# A nanobody against SdhE, mutation by mutation

The target is the FAD assembly factor SdhE from an unclassified Sandarakinorhabdus.

Target sequence: MSHDHRLRRLNFRAWHRGTKEADLLIGGFATRYAAGWNDAELRWFEAILDEQDVDVMGWAFGTIAVPPAFQGPLMDDLKKLDYVAVAMR

Starting nanobody, numbered sequentially along the chain: EVQLVESGGGLVQPGGSLRLSCAASGGTSDPDIMGWFRQAPGKEREFVAAIFLLSGKAAYADSVKGRFTISADNSKNTAYLQMNSLKPEDTAVYYCAKNSDGRGADWGQGTLVTVSS

Predicted complex (target, then binder):
Amino acid sequence: MSHDHRLRRLNFRAWHRGTKEADLLIGGFATRYAAGWNDAELRWFEAILDEQDVDVMGWAFGTIAVPPAFQGPLMDDLKKLDYVAVAMR
Amino acid sequence: EVQLVESGGGLVQPGGSLRLSCAASGGTSDPDIMGWFRQAPGKEREFVAAIFLLSGKAAYADSVKGRFTISADNSKNTAYLQMNSLKPEDTAVYYCAKNSDGRGADWGQGTLVTVSS
Repeated sequence: MSHDHRLRRLNFRAWHRGTKEADLLIGGFATRYAAGWNDAELRWFEAILDEQDVDVMGWAFGTIAVPPAFQGPLMDDLKKLDYVAVAMR
Repeated sequence: EVQLVESGGGLVQPGGSLRLSCAASGGTSDPDIMGWFRQAPGKEREFVAAIFLLSGKAAYADSVKGRFTISADNSKNTAYLQMNSLKPEDTAVYYCAKNSDGRGADWGQGTLVTVSS
């Protein structure tokens, strides 16, 4: 799978979570950051997309403890929430 | 159709405070996001703050963190922006926005905030 095809697939998955808040948070995050990600960062996010939205949202909002496997700089960015601006532009 | 009406703008001295309100009417009641953007003359509209209406969680631009607080009263369909420690660079028309259907945002008419020494 080409890098561009992989990015298009993950953006589609990120924006089709099934609730407006999850779409805006997870989709907005992908839209803001994904183009600059290397392979390890893409794998991290693809693993995030396999998790339940209630858990991902809870990690981002700080209401659920982040599992060690997901901790790191990208999780720190997810917690900033400012990327939701891309959906409101 | 969603209608958004901003209020609370005005002239204030540096270091002062203002509280903006944005009352929403019409549209759906689905949980969504409300926010504030601002536009100074000759500049692009920039993000200020947003709040997730279901969770109550807020996001802020770096330039306003620690000085501005966004909140919402879902029973009144109203979002608020408390602006403290205002600086001349905060001078702008402030626009309320609401994303109801993922098709982009509905916008208010704007309220002018002038911070002048």

All structures and changes in binding described here come from prediction, not experiment.

## Step 1: serine in place of Ala105

Serine in place of Ala105, in the binder's CDR3 loop, ranks better than the starting design. The alanine rests against target Met88. Serine keeps that contact and adds a hydrogen bond to the methionine's backbone, a likely source of the gain at little cost in bulk. This variant becomes the parent sequence.

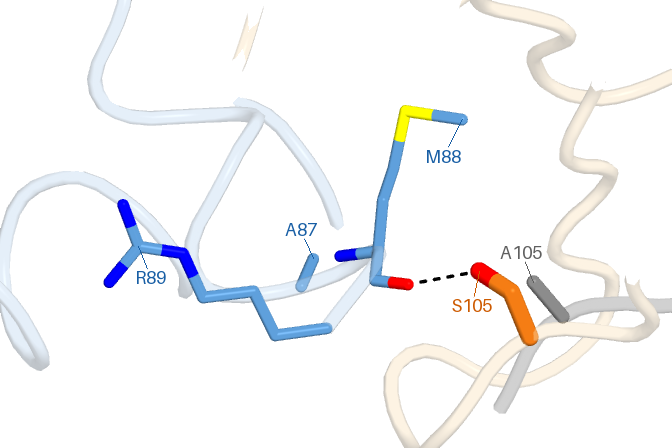
Serine (orange) in place of Ala105 (gray), with target residues Ala87, Met88 and Arg89 in blue. Dashes in these pictures mark polar contacts in a single prediction; the text goes by what most predictions agree on, which may be fewer bonds.

## Step 2: tryptophan in place of Phe52

With tryptophan in place of Phe52 in CDR2, the design ranks worse than the parent sequence. The phenylalanine lies in a largely hydrophobic patch formed by target Glu21, Leu25, Phe61 and Val84. Tryptophan reaches all of these and target Leu81, while binder Ser100 loses its backbone hydrogen bond to target Lys20. The larger ring may fit less comfortably despite its extra reach, and Phe52 stays.

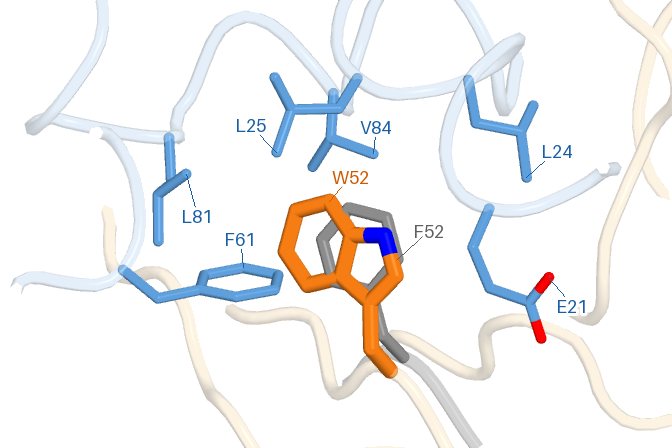
Tryptophan in place of Phe52, among target Glu21, Leu24, Leu25, Phe61, Leu81 and Val84.

## Step 3: arginine in place of Asn99

Arginine in place of Asn99 in CDR3 ranks better and is carried forward. The asparagine's hydrogen bond to the backbone of target Ala87 gives way to packing against target Leu24 and Ala87. Binder Phe52 also meets Leu24, and the backbone hydrogen bond to target Lys20 passes from binder Ser100 to Asp30. Arginine's long side chain plausibly helps by covering nonpolar surface beyond the reach of asparagine.

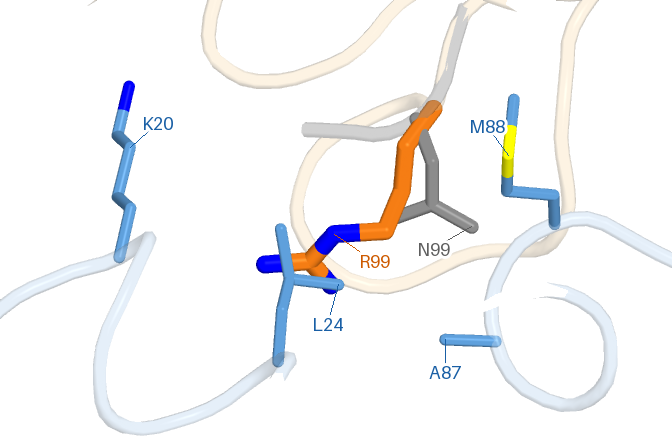
Arginine in place of Asn99, with target Lys20, Leu24, Ala87 and Met88.

## Step 4: tyrosine in place of Asp32

In CDR1, tyrosine in place of Asp32 ranks worse, leaving the parent sequence unchanged. Both side chains lie against target Lys20, and the ring extends to target Leu24. However, the backbone of binder Asp30 loses its hydrogen bond to Lys20. That loss, or the removal of a negative charge beside the lysine, may outweigh the added packing.

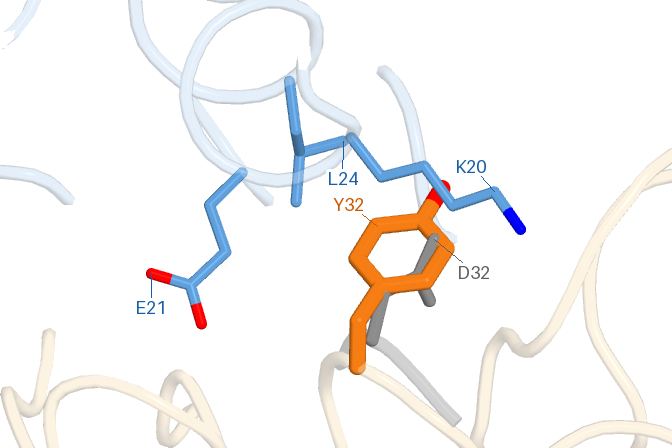
Tyrosine in place of Asp32, beside target Lys20, Glu21 and Leu24.

## Step 5: arginine in place of Lys57

Arginine in place of Lys57 in CDR2 ranks far worse and is dropped. Either residue leans on target Phe61, but with arginine, binder Ile33 parts from target Val84 and binder Leu54 no longer packs against target Glu21. Since the charge is unchanged, the broader guanidinium group may be shifting how the binder sits.

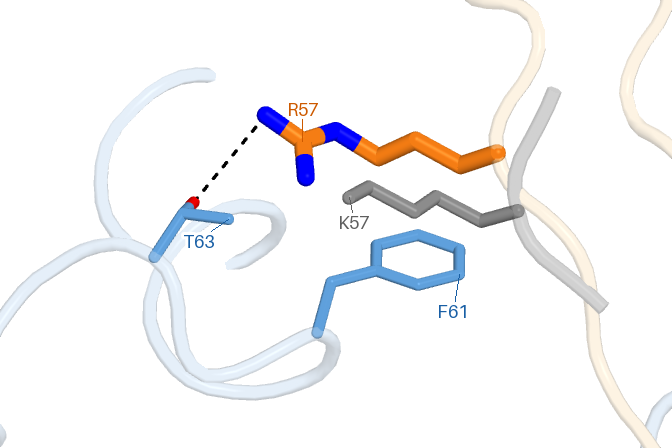
Arginine in place of Lys57, near target Phe61 and Thr63.

## Step 6: glycine in place of Ala50

Putting glycine in place of Ala50 in CDR2 gives a design that ranks far worse. Alanine only grazes target Val84 and Met88, and glycine has no persistent contact, a difference too small to explain the result. The methyl group may support neighbouring binder side chains or limit backbone flexibility. Ala50 is retained.

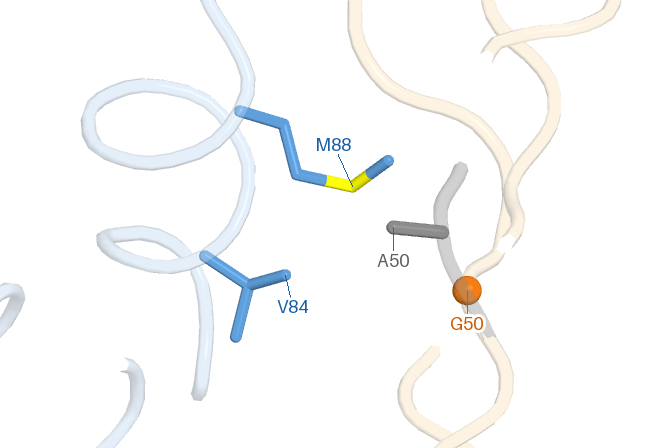
Glycine in place of Ala50, with target Val84 and Met88.

## Step 7: aspartate in place of Ala59

Aspartate in place of Ala59, also in CDR2, ranks far worse and is discarded. Alanine sits against target Leu81, whereas aspartate merely skims target Lys80, Leu81 and Val84. Binder Leu53 and Lys57 gain contacts, but binder Ile33 and Phe37 separate from target Val84 and Ala85, respectively, and binder Asp30 loses its hydrogen bond. A carboxylate is probably costly beside this hydrophobic surface.

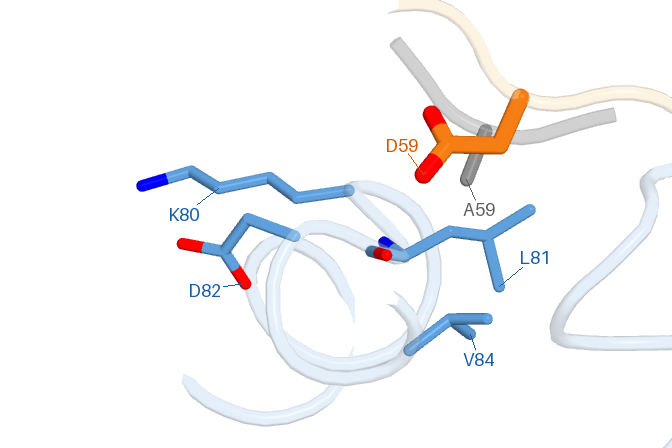
Aspartate in place of Ala59, facing target Lys80, Leu81, Asp82 and Val84.

## Step 8: tyrosine in place of Asp32, arginine in place of Lys57

Together, tyrosine in place of Asp32 and arginine in place of Lys57 rank far worse, and neither is kept. The tyrosine again reaches target Leu24, and the arginine stays on target Phe61. Binder Asp30 loses its bond to target Lys20, while packing lapses between binder Ile33 and target Val84 and between binder Ser105 and target Met88. Each mutation is unfavorable alone, and neither rescues the other.

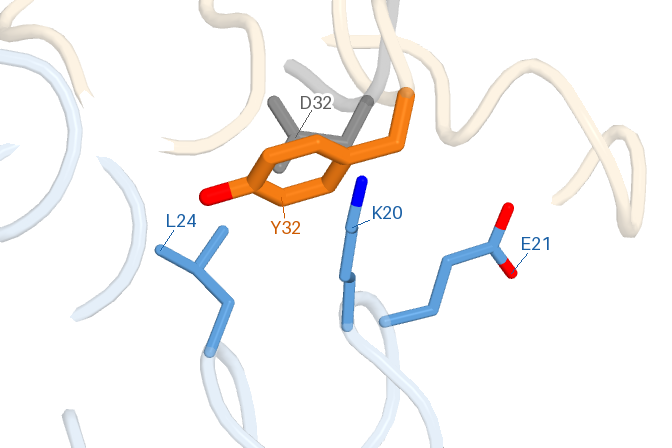
Tyrosine in place of Asp32, with target Lys20, Glu21 and Leu24.

## Step 9: asparagine in place of Asp101, glycine in place of Ser105

With asparagine in place of Asp101 and glycine in place of Ser105, both in CDR3, the design ranks about the same. Position 101 gives up its salt bridge to target Lys20. Glycine replaces the serine's contacts with hydrogen bonds from its own backbone to those of target Met88 and Arg89, and binder Ala50 settles against Met88. Gains and losses may cancel, and the parent sequence stands.

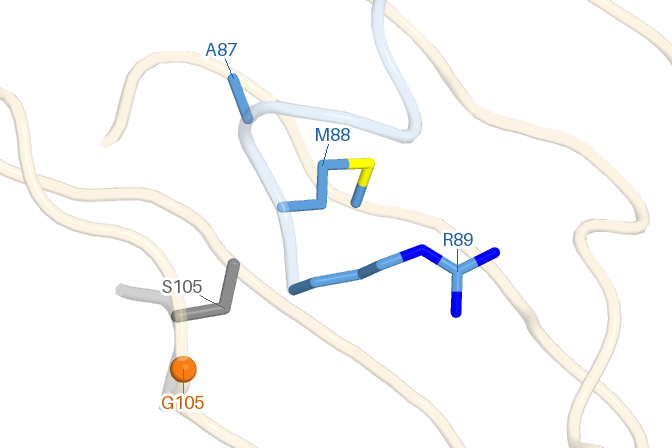
Glycine in place of Ser105, alongside target Ala87, Met88 and Arg89.

## Step 10: arginine in place of Leu54, threonine in place of Ser105

Arginine in place of Leu54 in CDR2, paired with threonine in place of Ser105 in CDR3, ranks far worse and is set aside. The new residues preserve the old contacts with target Glu21 and Met88, respectively. The losses lie elsewhere: binder Asp30, Phe52 and Trp107 lose their respective contacts with target Lys20, Leu24 and Arg89. The penalty cannot be assigned to either mutation alone.

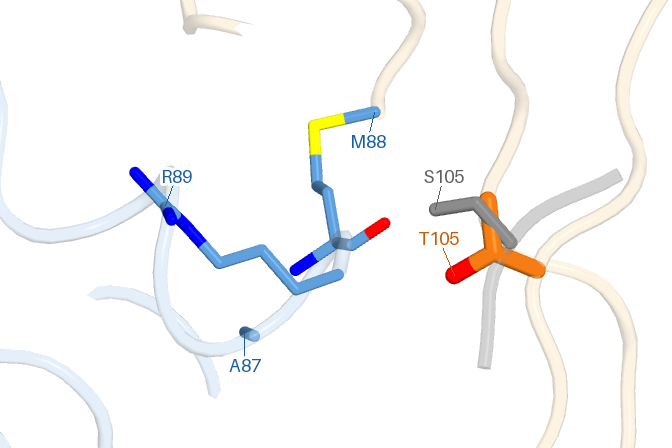
Threonine in place of Ser105, next to target Ala87, Met88 and Arg89.

## Step 11: tyrosine in place of Asp30, phenylalanine in place of Ala59

A design with tyrosine in place of Asp30 in CDR1 and phenylalanine in place of Ala59 in CDR2 ranks worse and is not adopted. Position 30 loses its backbone hydrogen bond to target Lys20. Phe59 covers target Leu81 and Val84, but binder Ile33, Phe37 and Phe47 lose contacts along the target's Asp82 to Ala85 stretch. The ring may wedge the surfaces apart, although its effect is not isolated.

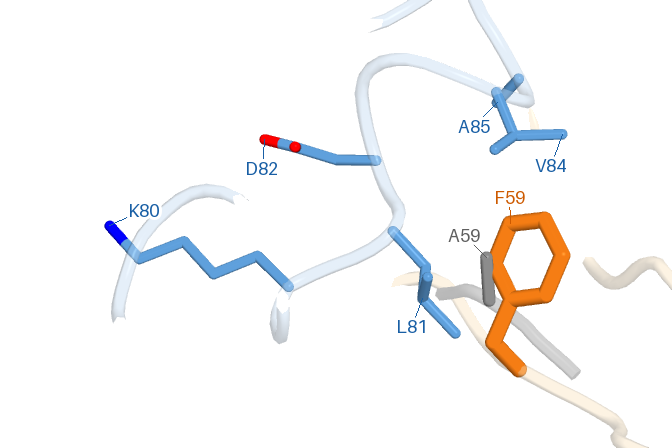
Phenylalanine in place of Ala59, with target Lys80, Leu81, Asp82, Val84 and Ala85.

## Step 12: leucine in place of Ile33

Leucine in place of Ile33 in CDR1 ranks about level with the parent sequence, which keeps its isoleucine. Leucine holds on to target Leu24 and Met88 but not Val84, and binder Trp107 leaves target Arg89. A hydrophobic side chain of the same size appears adequate in this setting.

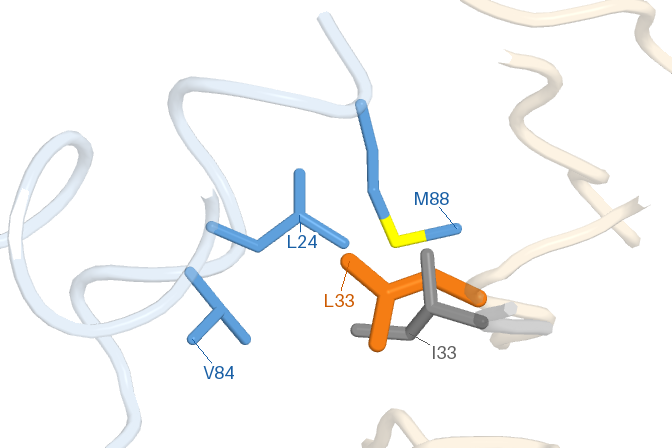
Leucine in place of Ile33, among target Leu24, Val84 and Met88.

## Step 13: methionine in place of Phe52, phenylalanine in place of Ala58

Within CDR2, methionine in place of Phe52 and phenylalanine in place of Ala58 together rank far worse. Methionine retains contact with target Glu21 and Phe61 but gives up Leu24, Leu25 and Val84. Position 58 only brushes target Leu81 with either side chain. Reduced hydrophobic packing at position 52 is a plausible cause, though Phe58 could also contribute. Both mutations are dropped.

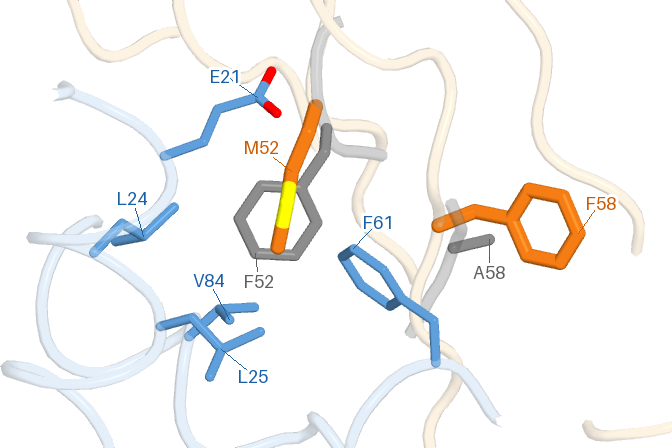
Methionine in place of Phe52 and phenylalanine in place of Ala58, with target Glu21, Leu24, Leu25, Phe61 and Val84.

## Step 14: tyrosine in place of Phe52, aspartate in place of Leu53

Tyrosine in place of Phe52 with aspartate in place of its CDR2 neighbour Leu53 ranks far worse and is not carried forward. The ring trades target Leu24 for Leu81, while position 53 remains at the fringe of target Glu21. Binder Asp32 gains a salt bridge to target Lys20, but binder Asp30 and Ser55 lose hydrogen bonds. A hydroxyl in a hydrophobic patch and an acid near a glutamate could each be unfavorable.

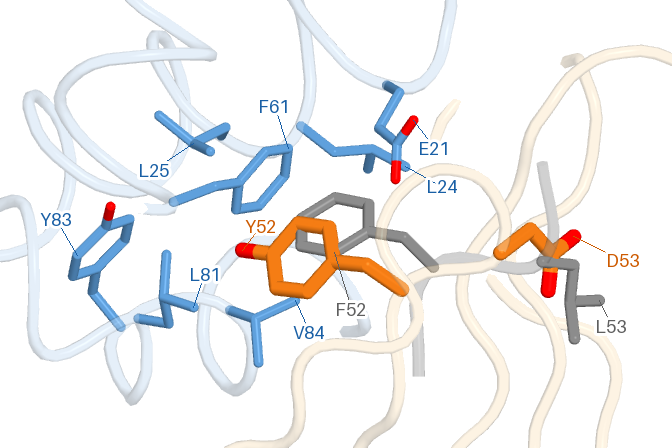
Tyrosine in place of Phe52 and aspartate in place of Leu53, with target residues including Glu21, Leu24, Phe61 and Leu81.

## Step 15: lysine in place of Asp30, tyrosine in place of Phe52

Combining lysine in place of Asp30 with tyrosine in place of Phe52 ranks far worse, so the parent sequence remains. Position 30 loses its hold on target Lys20, the ring again leaves target Leu24, and binder Leu54 and Ser55 lose backbone hydrogen bonds to target Glu21. Suspicion falls on Tyr52, shared with the previous step, but repulsion between the lysines is also possible.

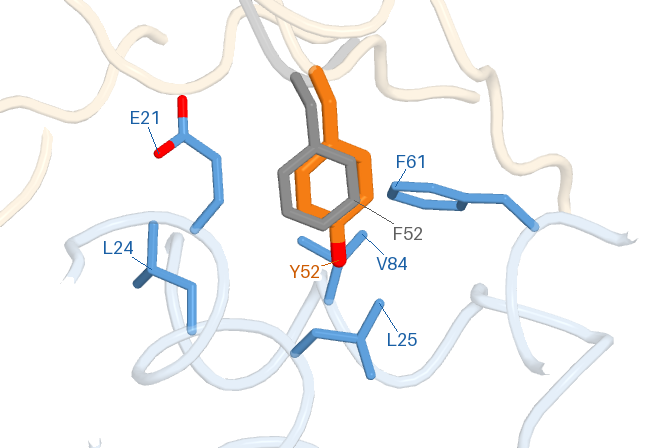
Tyrosine in place of Phe52, amid target Glu21, Leu24, Leu25, Phe61 and Val84.

## Step 16: tyrosine in place of Asp32, phenylalanine in place of Ser55

With tyrosine in place of Asp32 in CDR1 and phenylalanine in place of Ser55 in CDR2, the design ranks better and becomes the parent sequence. Tyr32 spreads from target Lys20 onto Glu21 and Leu24. Phe55 exchanges the serine's hydrogen bonds to target Glu21 for packing against target Glu21, Met57 and Phe61. Binder Leu54 loosens from Glu21, and the backbone bond to Lys20 returns from binder Asp30 to Ser100.

Because Tyr32 alone ranks worse against the same parent sequence, Phe55 makes the difference, probably by burying nonpolar surface. Whether it needs the tyrosine is untested.

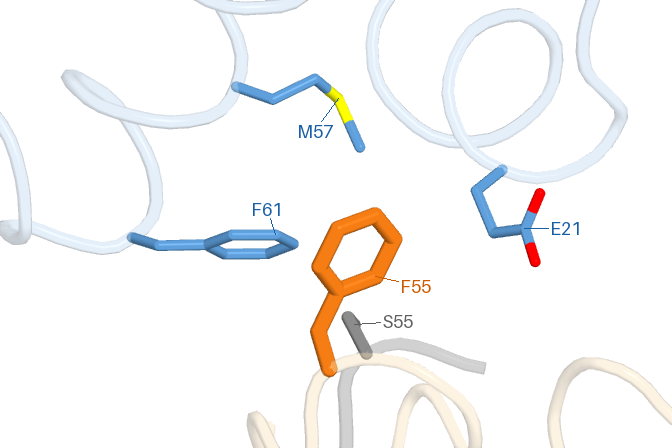
Phenylalanine in place of Ser55, with target Glu21, Met57 and Phe61.

## Step 17: leucine in place of Ile33

In the new parent sequence, leucine in place of Ile33 ranks worse, and isoleucine stays. Both touch target Leu24, Val84 and Met88, so local contacts do not explain the result, though binder Ser100 loses its backbone hydrogen bond to target Lys20. The same mutation is neutral in step 12, which suggests that a change such as the adjacent Tyr32 makes side-chain shape matter more.

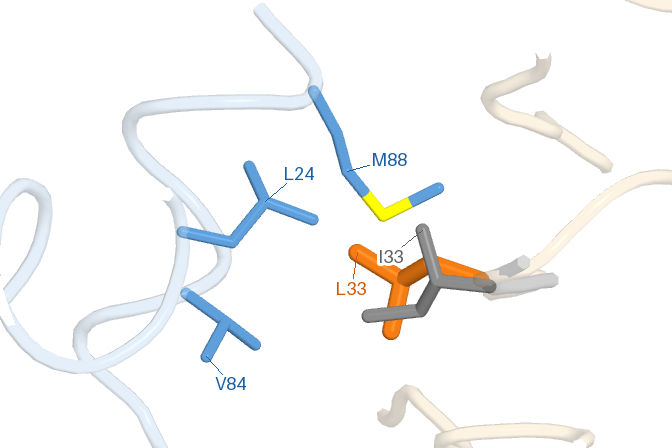
Leucine in place of Ile33, beside target Leu24, Val84 and Met88.

## Step 18: lysine in place of Leu54, glycine in place of Ser100

Lysine in place of Leu54 in CDR2 and glycine in place of Ser100 in CDR3 together rank better, and both are kept. Position 54 has only glancing contact with target Glu21 before and after, and position 100 loses its backbone bond to target Lys20. Binder Arg99 takes over contact with target Leu24 from binder Tyr32 and Phe52, while approaching the like charge of Lys20.

These contacts offer no clear explanation. The new lysine might attract Glu21 from a distance, or glycine might let CDR3 relax, but neither effect is isolated.

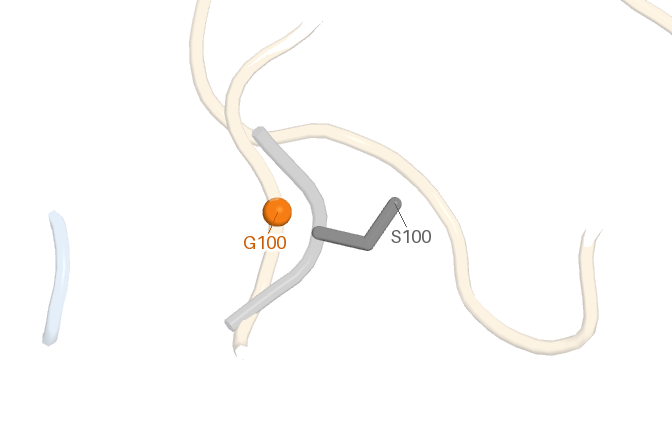
Glycine in place of Ser100, with no target residue near enough to be drawn.

## The resulting design

The best design comes from step 18 and carries Tyr32, Lys54, Phe55, Arg99, Gly100 and Ser105. It ranks far better than the starting nanobody, and its interface is predicted with confidence.

Final sequence: EVQLVESGGGLVQPGGSLRLSCAASGGTSDPYIMGWFRQAPGKEREFVAAIFLKFGKAAYADSVKGRFTISADNSKNTAYLQMNSLKPEDTAVYYCAKRGDGRGSDWGQGTLVTVSS

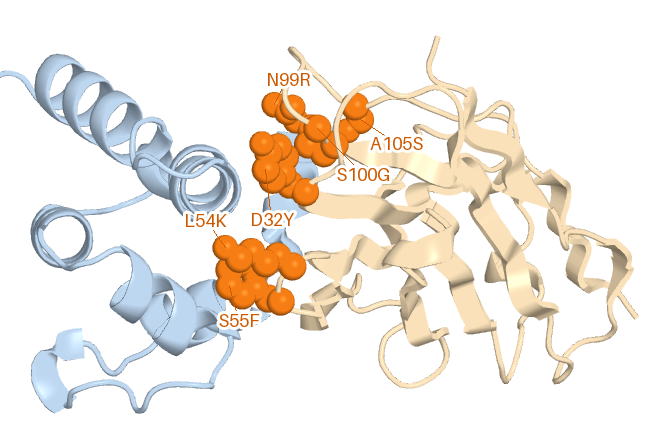
The whole final complex, with the target pale blue, the binder pale orange and side chains that differ from the start as orange spheres.

## What SdhE asks of a binder

The predictions favor a hydrophobic centre with closely matched shapes. Binder Phe52 suits the patch around target Glu21, Leu25, Phe61 and Val84, and Phe55, seen only alongside Tyr32, extends the coverage to target Met57. Binder Ile33 and the long Arg99 side chain cover target Leu24 and Met88. Framework residues Phe37, Phe47 and Trp107 meet the target's C-terminal stretch, whose backbone offers a hydrogen bond to a small residue such as serine at binder position 105.

The predictions also favor keeping alanine at binder positions 50 and 59 and lysine at 57. They disfavor tryptophan at 52, glycine at 50, arginine at 57 and aspartate at 59, as well as the tested pairs containing tyrosine or methionine at 52 or phenylalanine at 59. Hydrogen bonds to target Lys20 and Glu21 appear more negotiable, and can be traded for better predicted binding while the hydrophobic centre stays well seated.